Target, a DUF6088 family protein from Pseudomonas: MLLGAFIFYIAAVETRFGARKLAPEMIIRSLANVQSELIVATGASVSNKWGLTTQVPVRYVFLTTGRSRVLQVGKTTVSIRHAPRWLMALGATGAGDAIRALDWLGKASVGDAVSKLHKLLPESEWRALVSAHRSLPAWMAKAICARSNCT

Starting design, a 65-residue minibinder: SYPIYLALKDLMDYVEREGKVSRRDFQNKVEEVKNKYVPPGEIAEFYYYADLAKEFVDPMGLFND

The two are predicted to dock like this:
């Protein structure tokens, strides 16, 4: 019986990894997987994580290609906000996160931010960012291409 | 939680009856059992187990796409 095998599978997973606290980030990962939906961190969150800003992001806000909605995780409200296609185009990758961080940081900060991104991203992710330059706002593409040949 | 158990049982019974399902049909069934059984305060916990269900079904070759 499939249910019985599944119940055993749950028990094995929980024995192997222990009981888990249901953190908003873990639930977002589960939701994204179940619904085959791209759900990623905001540019503010990525910028803070990578040390590109000292600003503390609004907690529990995520971006999606799907519809905007809210989810309750215990007492915590998690906001999932629809984002434009170009901002999401590289998906849940380092290069995708870089685009979202650059968009949030803005034009005035883009030169310094791109310099730091070139140093912190793996080469494959940096190349993916460079390869995507034609789909980006002109000010962002210009800053990226100042550091790498885009032609 | 008994509502989540009932939802997961209905989901597994569905997959067993079908033998093989598309990922889209599985996703649609997940939403159906969520709406049928799971109170609003338990939805997050339900998605955790629904993700485990997807990870369980996949290597068994029960997805036809």
């Amino acid at each position: 019986m499939l249910l019985g095998a599944f119940i055993f599978y749950i028990a094995a997973v929980e024995t192997r990894f222990g009981a888990r606290k249901l953190a908003p980030e873990m639930i977002i990962r589960s939701l994204a997987n179940v619904q085959s939906e791209l759900i990623v961190a905001t540019g503010a969150s990525v910028s803070n994580k990578w040390g590109l800003t000292t600003q503390v992001p609004v907690r529990y806000v995520f971006l999606t290609t799907g519809r905007s909605r809210v989810l309750q995780v215990g007492k915590t409200t998690v906001s999932i906000r629809h984002a434009p296609r170009w901002l999401m185009a590289l998906g849940a990758t380092g290069a995708g996160d870089a685009i979202r961080a650059l968009d949030w940081l803005g034009k005035a900060s883009v030169g310094d931010a791109v310099s730091k991104l070139h140093k912190l991203l793996p080469e494959s992710e940096w190349r993916a960012l460079v390869s995507a330059h034609r789909s980006l706002p002109a000010w962002m593409a210009k800053a990226i291409c100042a550091r790498s040949n885009c032609t | 939680s008994y509502p989540i158990y009932l939802a997961l049982k209905d989901l597994m019974d569905y997959v067993e009856r079908e033998g093989k399902v598309s990922r889209r049909d599985f996703q649609n069934k997940v939403e159906e059992v969520k709406n049928k059984y799971v109170p609003p305060g338990e939805i997050a916990e339900f998605y955790y187990y629904a993700d485990l269900a997807k990870e369980f079904v996949d290597p068994m070759g029960l997805f036809n796409d």

The site is largely helical and hydrophobic. The target's first helix offers Leu2, Leu3, Phe6, Tyr9 and Ile10, and another offers Ile27, Leu31 and Val34 beside a polar patch of Ser30, Asn33, Gln35 and the loop residue Ser36. The binder's first helix lies against target Leu2, Leu3 and Phe6, its second reaches Val34 and Gln35, and its third runs across both target helices.

All structures and binding effects described here are predicted by computation, not measured. Each mutant is compared with the template, meaning the best design so far.

## Ala44Arg

Ala44Arg brings a predicted loss. In the template, this small residue on the binder's third helix rests against target Ile27 and Val73. The mutant cannot be placed reliably on the target, so its contacts are unknown. A long, charged arginine is probably a poor fit for a hydrophobic spot that a methyl group already reaches.

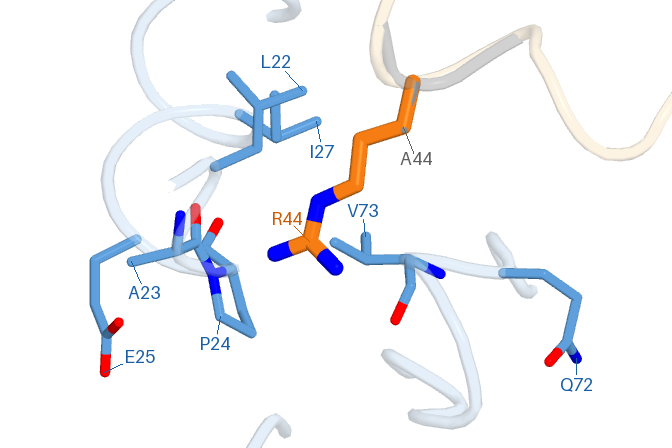
Ala44Arg is laid onto the template's pose near target Ile27 and Val73, with the old side chain gray, the new one orange and target residues blue. Throughout, dashed lines are the polar contacts of just the one model drawn; the description keeps to bonds found in a majority of the models.

## Asp51Ser

With Asp51Ser, the predicted gain is large. The aspartate, in the middle of the third helix, hydrogen-bonds to target Ser30 and Asn33 and leans on both, as well as on Val34. Serine keeps only the packing against Ser30 and the bond to Asn33.

Fewer contacts can evidently make a better design. Burying a carboxylate means stripping away tightly held water, and a small, neutral hydroxyl may serve Asn33 at lower cost. This mutant becomes the template.

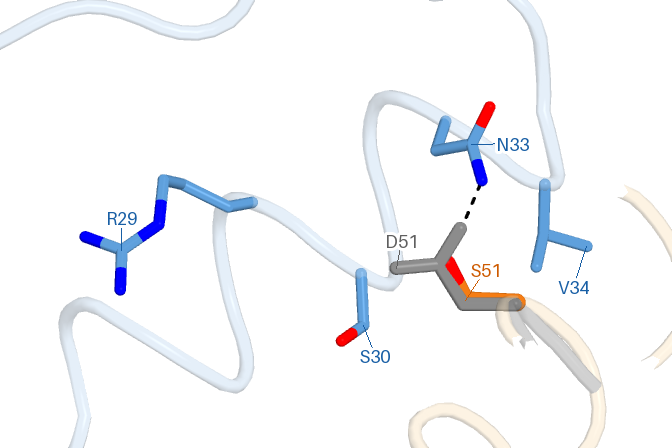
Asp51Ser is shown with target Ser30, Asn33 and Val34.

## Tyr5Trp

Tyr5Trp leaves predicted binding about where it was. The tyrosine, on the binder's first helix, lies against target Leu3, whereas tryptophan only grazes Leu3 and Ile7. A larger ring offers more hydrophobic surface, but little of it seems to be used here. The template keeps Tyr5.

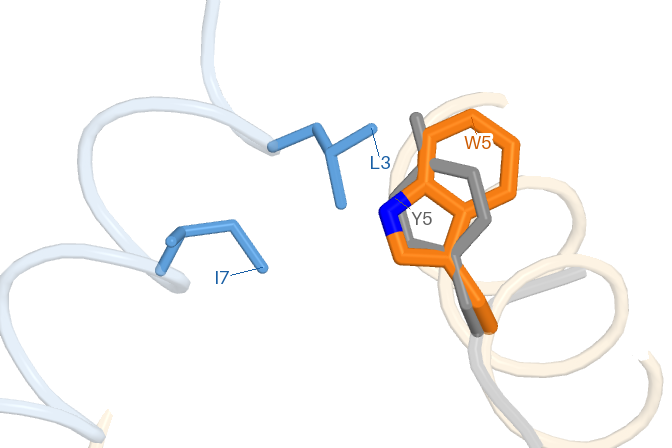
Tyr5Trp is shown with target Leu3 and Ile7.

## Leu52Glu

A predicted loss follows from Leu52Glu. Leucine on the third helix sits against the rings of target Phe6 and Tyr9. Glutamate still meets Phe6, reaches Ile10 and hydrogen-bonds to Tyr9, while the backbone of binder Ser51 gains a bond to target Asn33. The new bonds apparently cannot pay for putting a charge among hydrophobic side chains.

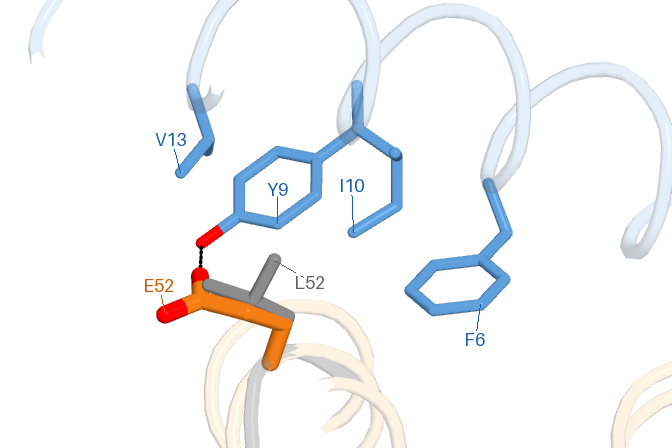
Leu52Glu is shown with target Phe6, Tyr9 and Ile10.

## Gln27Asp

Gln27Asp causes a large predicted loss. From the second helix, glutamine packs against target Gln35 and hydrogen-bonds to both its backbone and its side chain. Aspartate trades all of this for a bond to target Ser36. It is one carbon shorter and cannot donate hydrogen bonds as an amide does, so either reach or chemistry could be responsible.

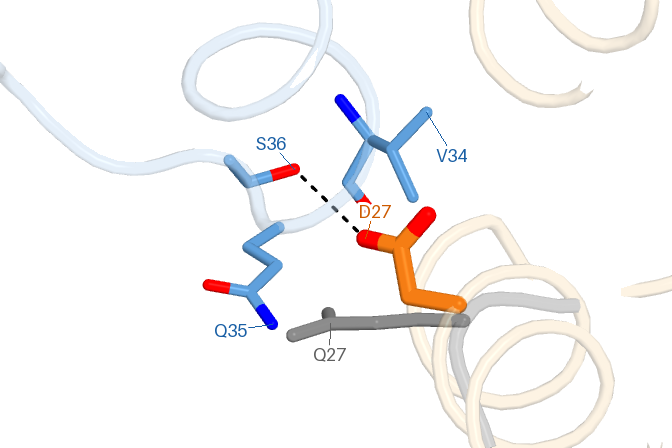
Gln27Asp is shown with target Gln35 and Ser36.

## Tyr48Trp

For Tyr48Trp, the result is a predicted loss. The template's tyrosine, on the third helix, rests on target Arg20, while tryptophan lies against Phe17 and Lys21 instead. The bulkier ring may be harder to accommodate, but the exchange of partners does not clearly explain the outcome.

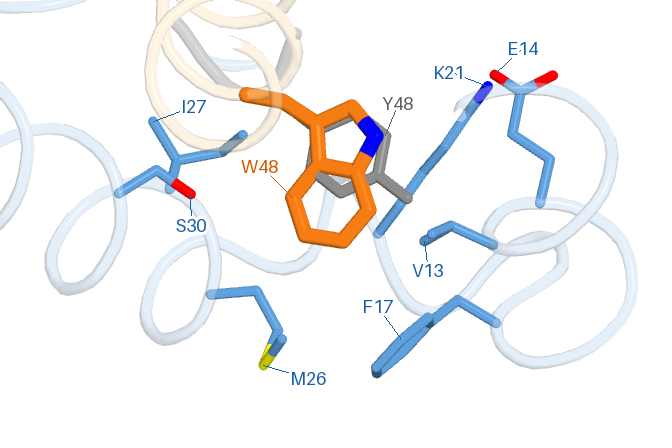
Tyr48Trp is shown with nearby target residues, including Phe17, Lys21 and Met26.

## Tyr49Phe

Tyr49Phe removes just a hydroxyl group, and the predicted loss is large. This third-helix tyrosine packs against target Ile10 and Arg20 and hydrogen-bonds to Glu14 and Arg20. Phenylalanine retains only Ile10, and a new bond between binder Gln27 and target Ser36 does not make up the difference. Tyrosine seems suited to this boundary because its ring covers a hydrophobic residue while its tip engages charged ones.

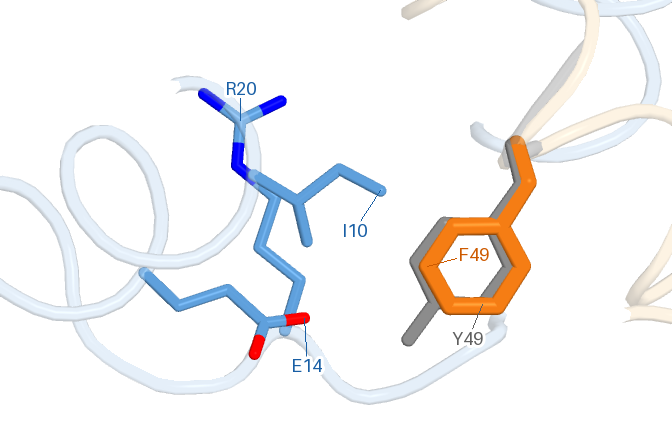
Tyr49Phe is shown with target Ile10, Glu14 and Arg20.

## Glu45Tyr

Predicted binding is essentially unchanged by Glu45Tyr. Glutamate, early in the third helix, forms a salt bridge with target Arg20 and touches Leu22. Tyrosine keeps the Leu22 contact and gives up the bridge, while binder Gln27 again picks up target Ser36. The salt bridge appears to be dispensable, as ion pairs competing with water often are. Glu45 stays in the template.

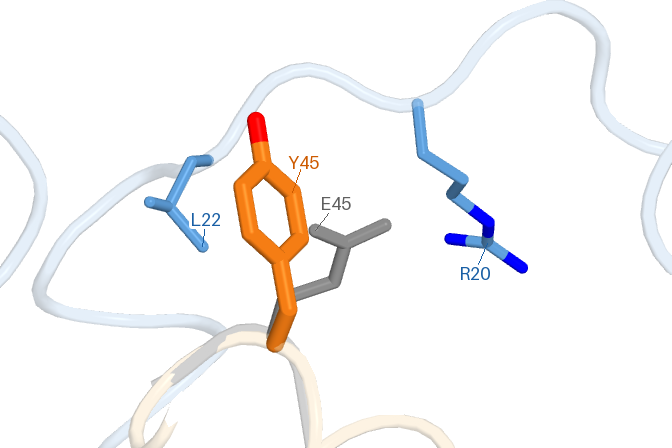
Glu45Tyr is shown with target Arg20 and Leu22.

## Glu16Val

Glu16Val leads to a large predicted loss. This glutamate on the first helix packs against target Leu2 and hydrogen-bonds to its backbone. The start of a helix exposes backbone NH groups, which are natural partners for a carboxylate. Valine preserves the packing but cannot make that bond.

Elsewhere, binder Leu62 loses target Leu2 and binder Tyr47 loses target Val34, although the bond from Gln27 to target Ser36 appears. The change seems to disturb more than its own position.

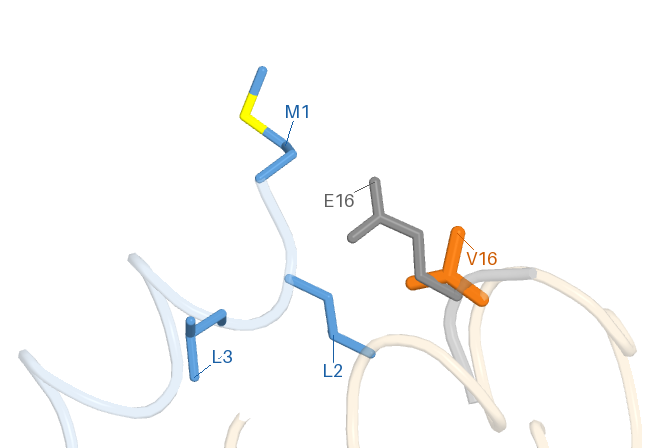
Glu16Val is shown with target Met1, Leu2 and Leu3.

## Glu16Leu

Glu16Leu gives a predicted loss, though a smaller one than valine. Leucine also packs against target Leu2 without bonding to its backbone, and binder Leu62 again loses contact with Leu2. Since leucine is comfortable in helices, the missing hydrogen bond is a likelier shared cause than poor helix formation.

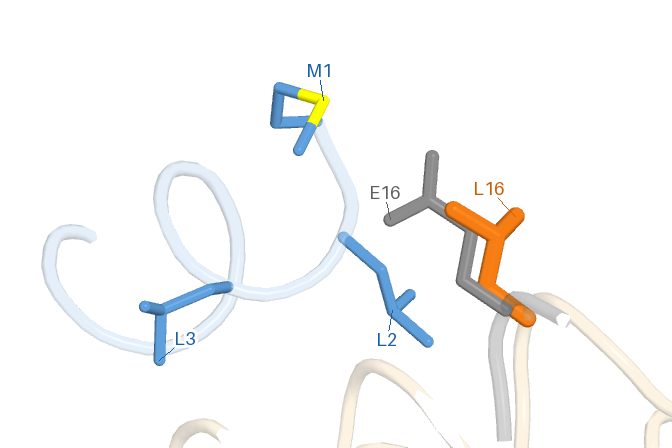
Glu16Leu is shown with target Met1, Leu2 and Leu3.

## Glu55Asp

Glu55Asp yields a predicted gain. The glutamate, on the third helix, only brushes target Tyr9 and Asn33. Aspartate hydrogen-bonds to Asn33, and the backbone of binder Ser51 gains a bond to the same residue. The charge is the same, so the benefit probably comes from geometry, with a shorter, less flexible side chain holding its carboxylate where Asn33 can use it. The template now carries Asp51Ser + Glu55Asp.

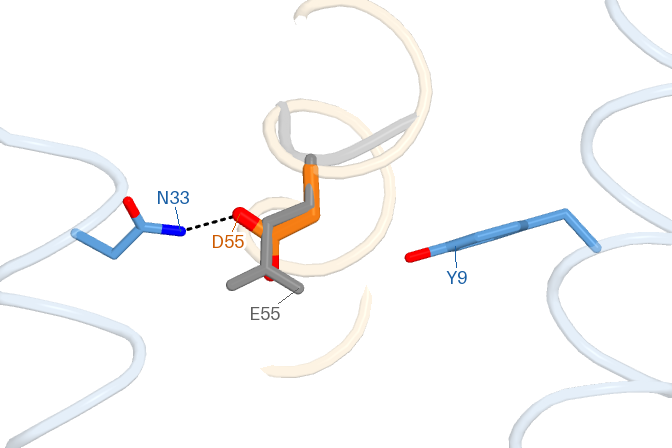
Glu55Asp is shown with target Tyr9 and Asn33.

## Glu45Gln

Glu45Gln makes no appreciable difference to predicted binding. In the current template, glutamate packs against target Leu22, and glutamine makes only a glancing contact there. Together with the tyrosine mutant, this suggests that neither the negative charge nor close packing on Leu22 is essential. The change is not kept.

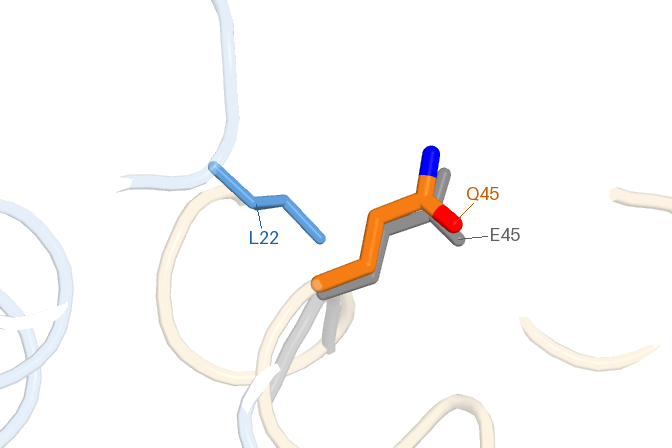
Glu45Gln is shown with target Leu22.

## Glu16Ile

The outcome of Glu16Ile is a predicted loss. Isoleucine stays against target Leu2 but lacks glutamate's bond to the backbone. Binder Leu62 once more comes away from Leu2, while Gln27 gains target Ser36. Three hydrophobic replacements now share the missing bond and the lost Leu62 contact, which suggests that glutamate helps secure this end of the interface.

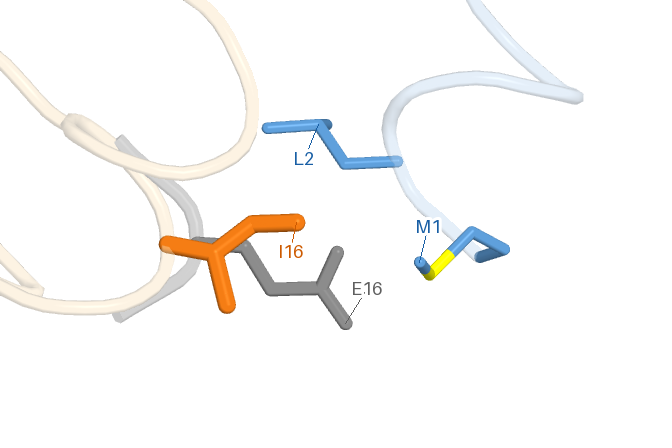
Glu16Ile is shown with target Met1 and Leu2.

## Ala50Lys

Ala50Lys incurs a large predicted loss. The alanine, on the third helix, is in only faint contact with target Val34, which might look like room to grow. With lysine, however, no dependable bound structure emerges. Its length, its charge or both may be incompatible with the space beside Val34.

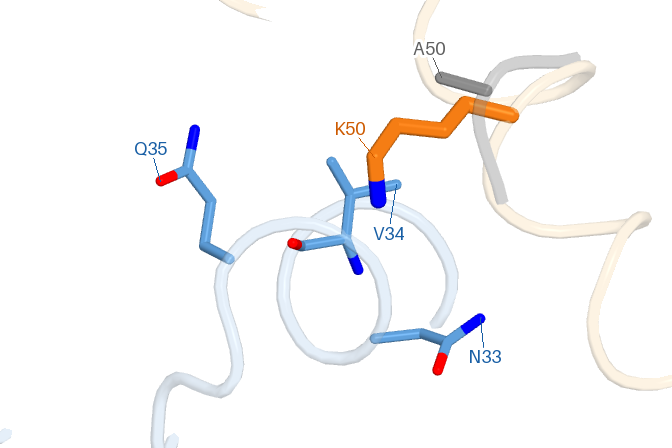
Ala50Lys is laid onto the template's pose near target Asn33, Val34 and Gln35.

## Gln27Asn

Although conservative, Gln27Asn produces a large predicted loss. Asparagine hydrogen-bonds to target Ser36 and the backbone of Val34, but gives up glutamine's packing and bonds with Gln35. Because it keeps the amide and still fares poorly, as aspartate does, length looks like the deciding property. Other hydrogen bonds do not appear to substitute for reaching Gln35.

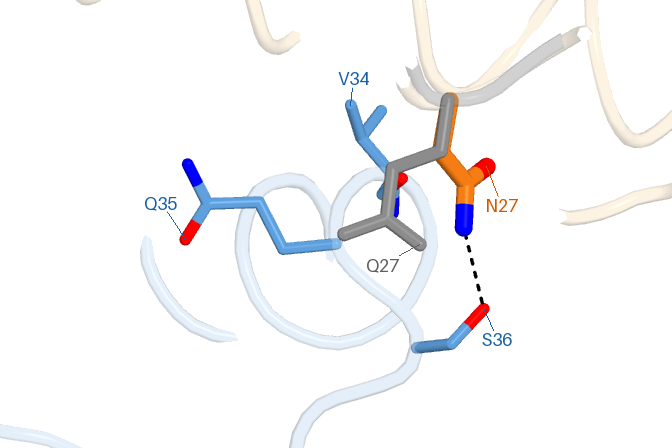
Gln27Asn is shown with target Val34, Gln35 and Ser36.

## Ala53Pro

A large predicted loss accompanies Ala53Pro. Alanine lies against target Phe6, and the proline mutant has no trustworthy placement from which to read contacts. Proline lacks the backbone NH that a helix needs, so it probably distorts the third helix, which supplies much of the interface.

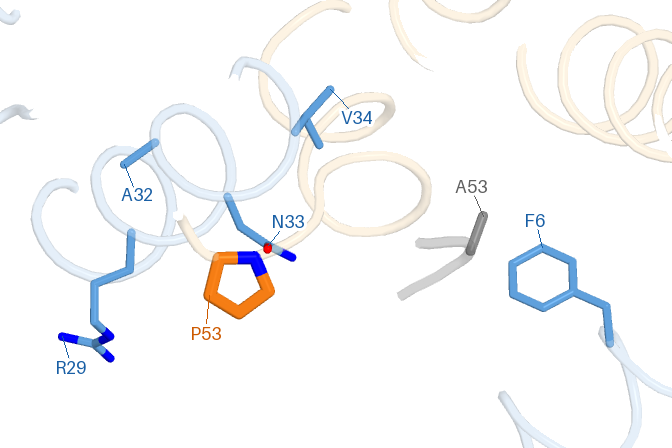
Ala53Pro is laid onto the template's pose near target Phe6, Asn33 and Val34.

## Lys54Asn

Lys54Asn results in a large predicted loss. From the third helix, lysine lies along target Asn33 and hydrogen-bonds to its backbone and to Ser36. Asparagine hardly reaches Asn33. Binder Gln27 also exchanges its bond to the backbone of target Gln35 for one to Ser36, and binder Tyr47 loses target Val34. Lysine's length and terminal amine seem to support the whole arrangement around this patch.

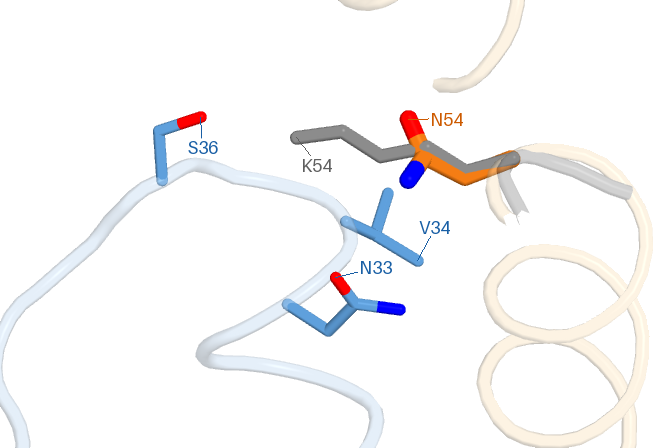
Lys54Asn is shown with target Asn33, Val34 and Ser36.

## Ala50Leu

With Ala50Leu comes a large predicted loss. In place of alanine's light touch on target Val34, leucine leaves the binder without a reliable position on the target. Leucine is uncharged and hydrophobic, so size is the simplest explanation that covers both it and lysine. A residue with little contact may still have no spare room.

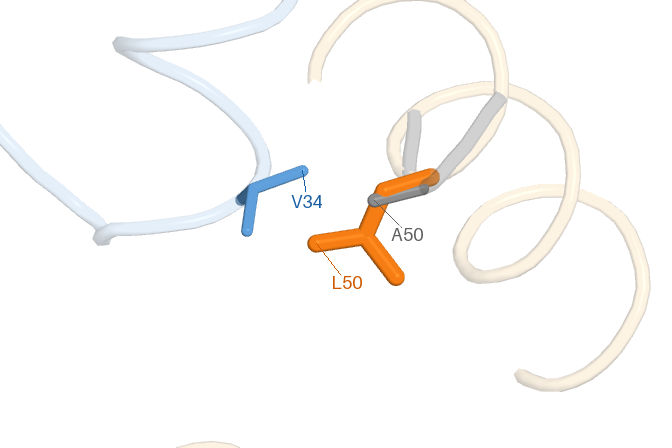
Ala50Leu is shown with target Val34.

## Glu45Asp

Glu45Asp registers a predicted loss. Aspartate packs against target Leu22 just as glutamate does, so the contacts do not explain it. One possibility is that aspartate suits the helix less well than glutamate, glutamine or tyrosine. The same shortening that helps at position 55 is unfavorable here, where it brings no new hydrogen bond.

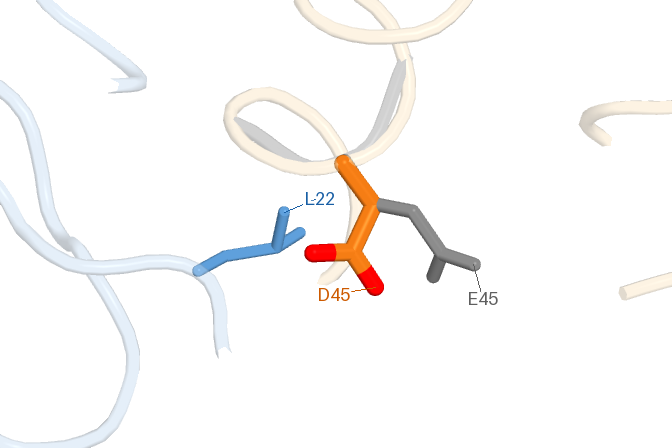
Glu45Asp is shown with target Leu22.

## The resulting design

The best design is Asp51Ser + Glu55Asp, with a confidently modelled interface and a large predicted gain over the start. Both changed residues hydrogen-bond to target Asn33.

Final sequence: SYPIYLALKDLMDYVEREGKVSRRDFQNKVEEVKNKYVPPGEIAEFYYYASLAKDFVDPMGLFND

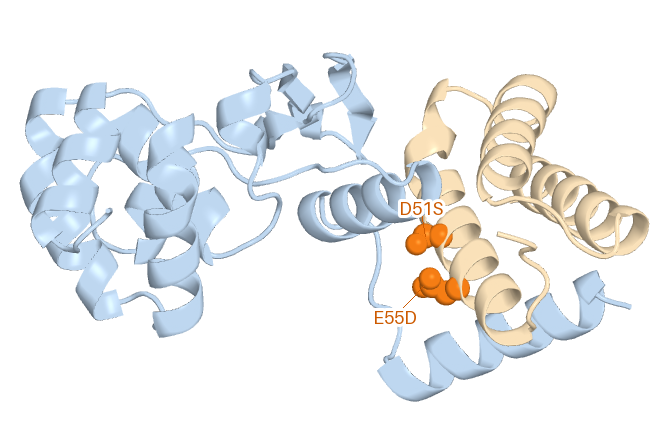
The whole final complex shows the target in pale blue and the binder in pale orange, with the side chains of Asp51Ser + Glu55Asp as orange spheres.

## What this target wants

The predictions favor hydrophobic cover for the target's first helix. Binder Met12, Leu52 and Phe56 supply much of it, across target Leu2, Leu3, Phe6 and Tyr9, although of these three only Leu52 is tested, and it is preferred to glutamate. Polar groups anchor the edges of that surface: a glutamate at binder position 16 for the backbone of target Leu2, and a tyrosine at 49, with its ring on target Ile10 and its hydroxyl at Glu14.

Around target Asn33, Gln35 and Ser36, the models favor polar side chains of particular lengths. Binder position 51 does best with a small, neutral serine and 55 with a short aspartate, while 27 and 54 need the reach of glutamine and lysine.

Alanine is favored at binder positions 44, 50 and 53, so avoid arginine at 44, bulk at 50 and proline at 53. Tryptophan offers no predicted benefit at 5 and a predicted loss at 48. Position 45 accepts glutamate, glutamine or tyrosine, but aspartate is disfavored. Throughout, the predictions reward a side chain whose size and chemistry match its particular partner more than one that simply adds contacts.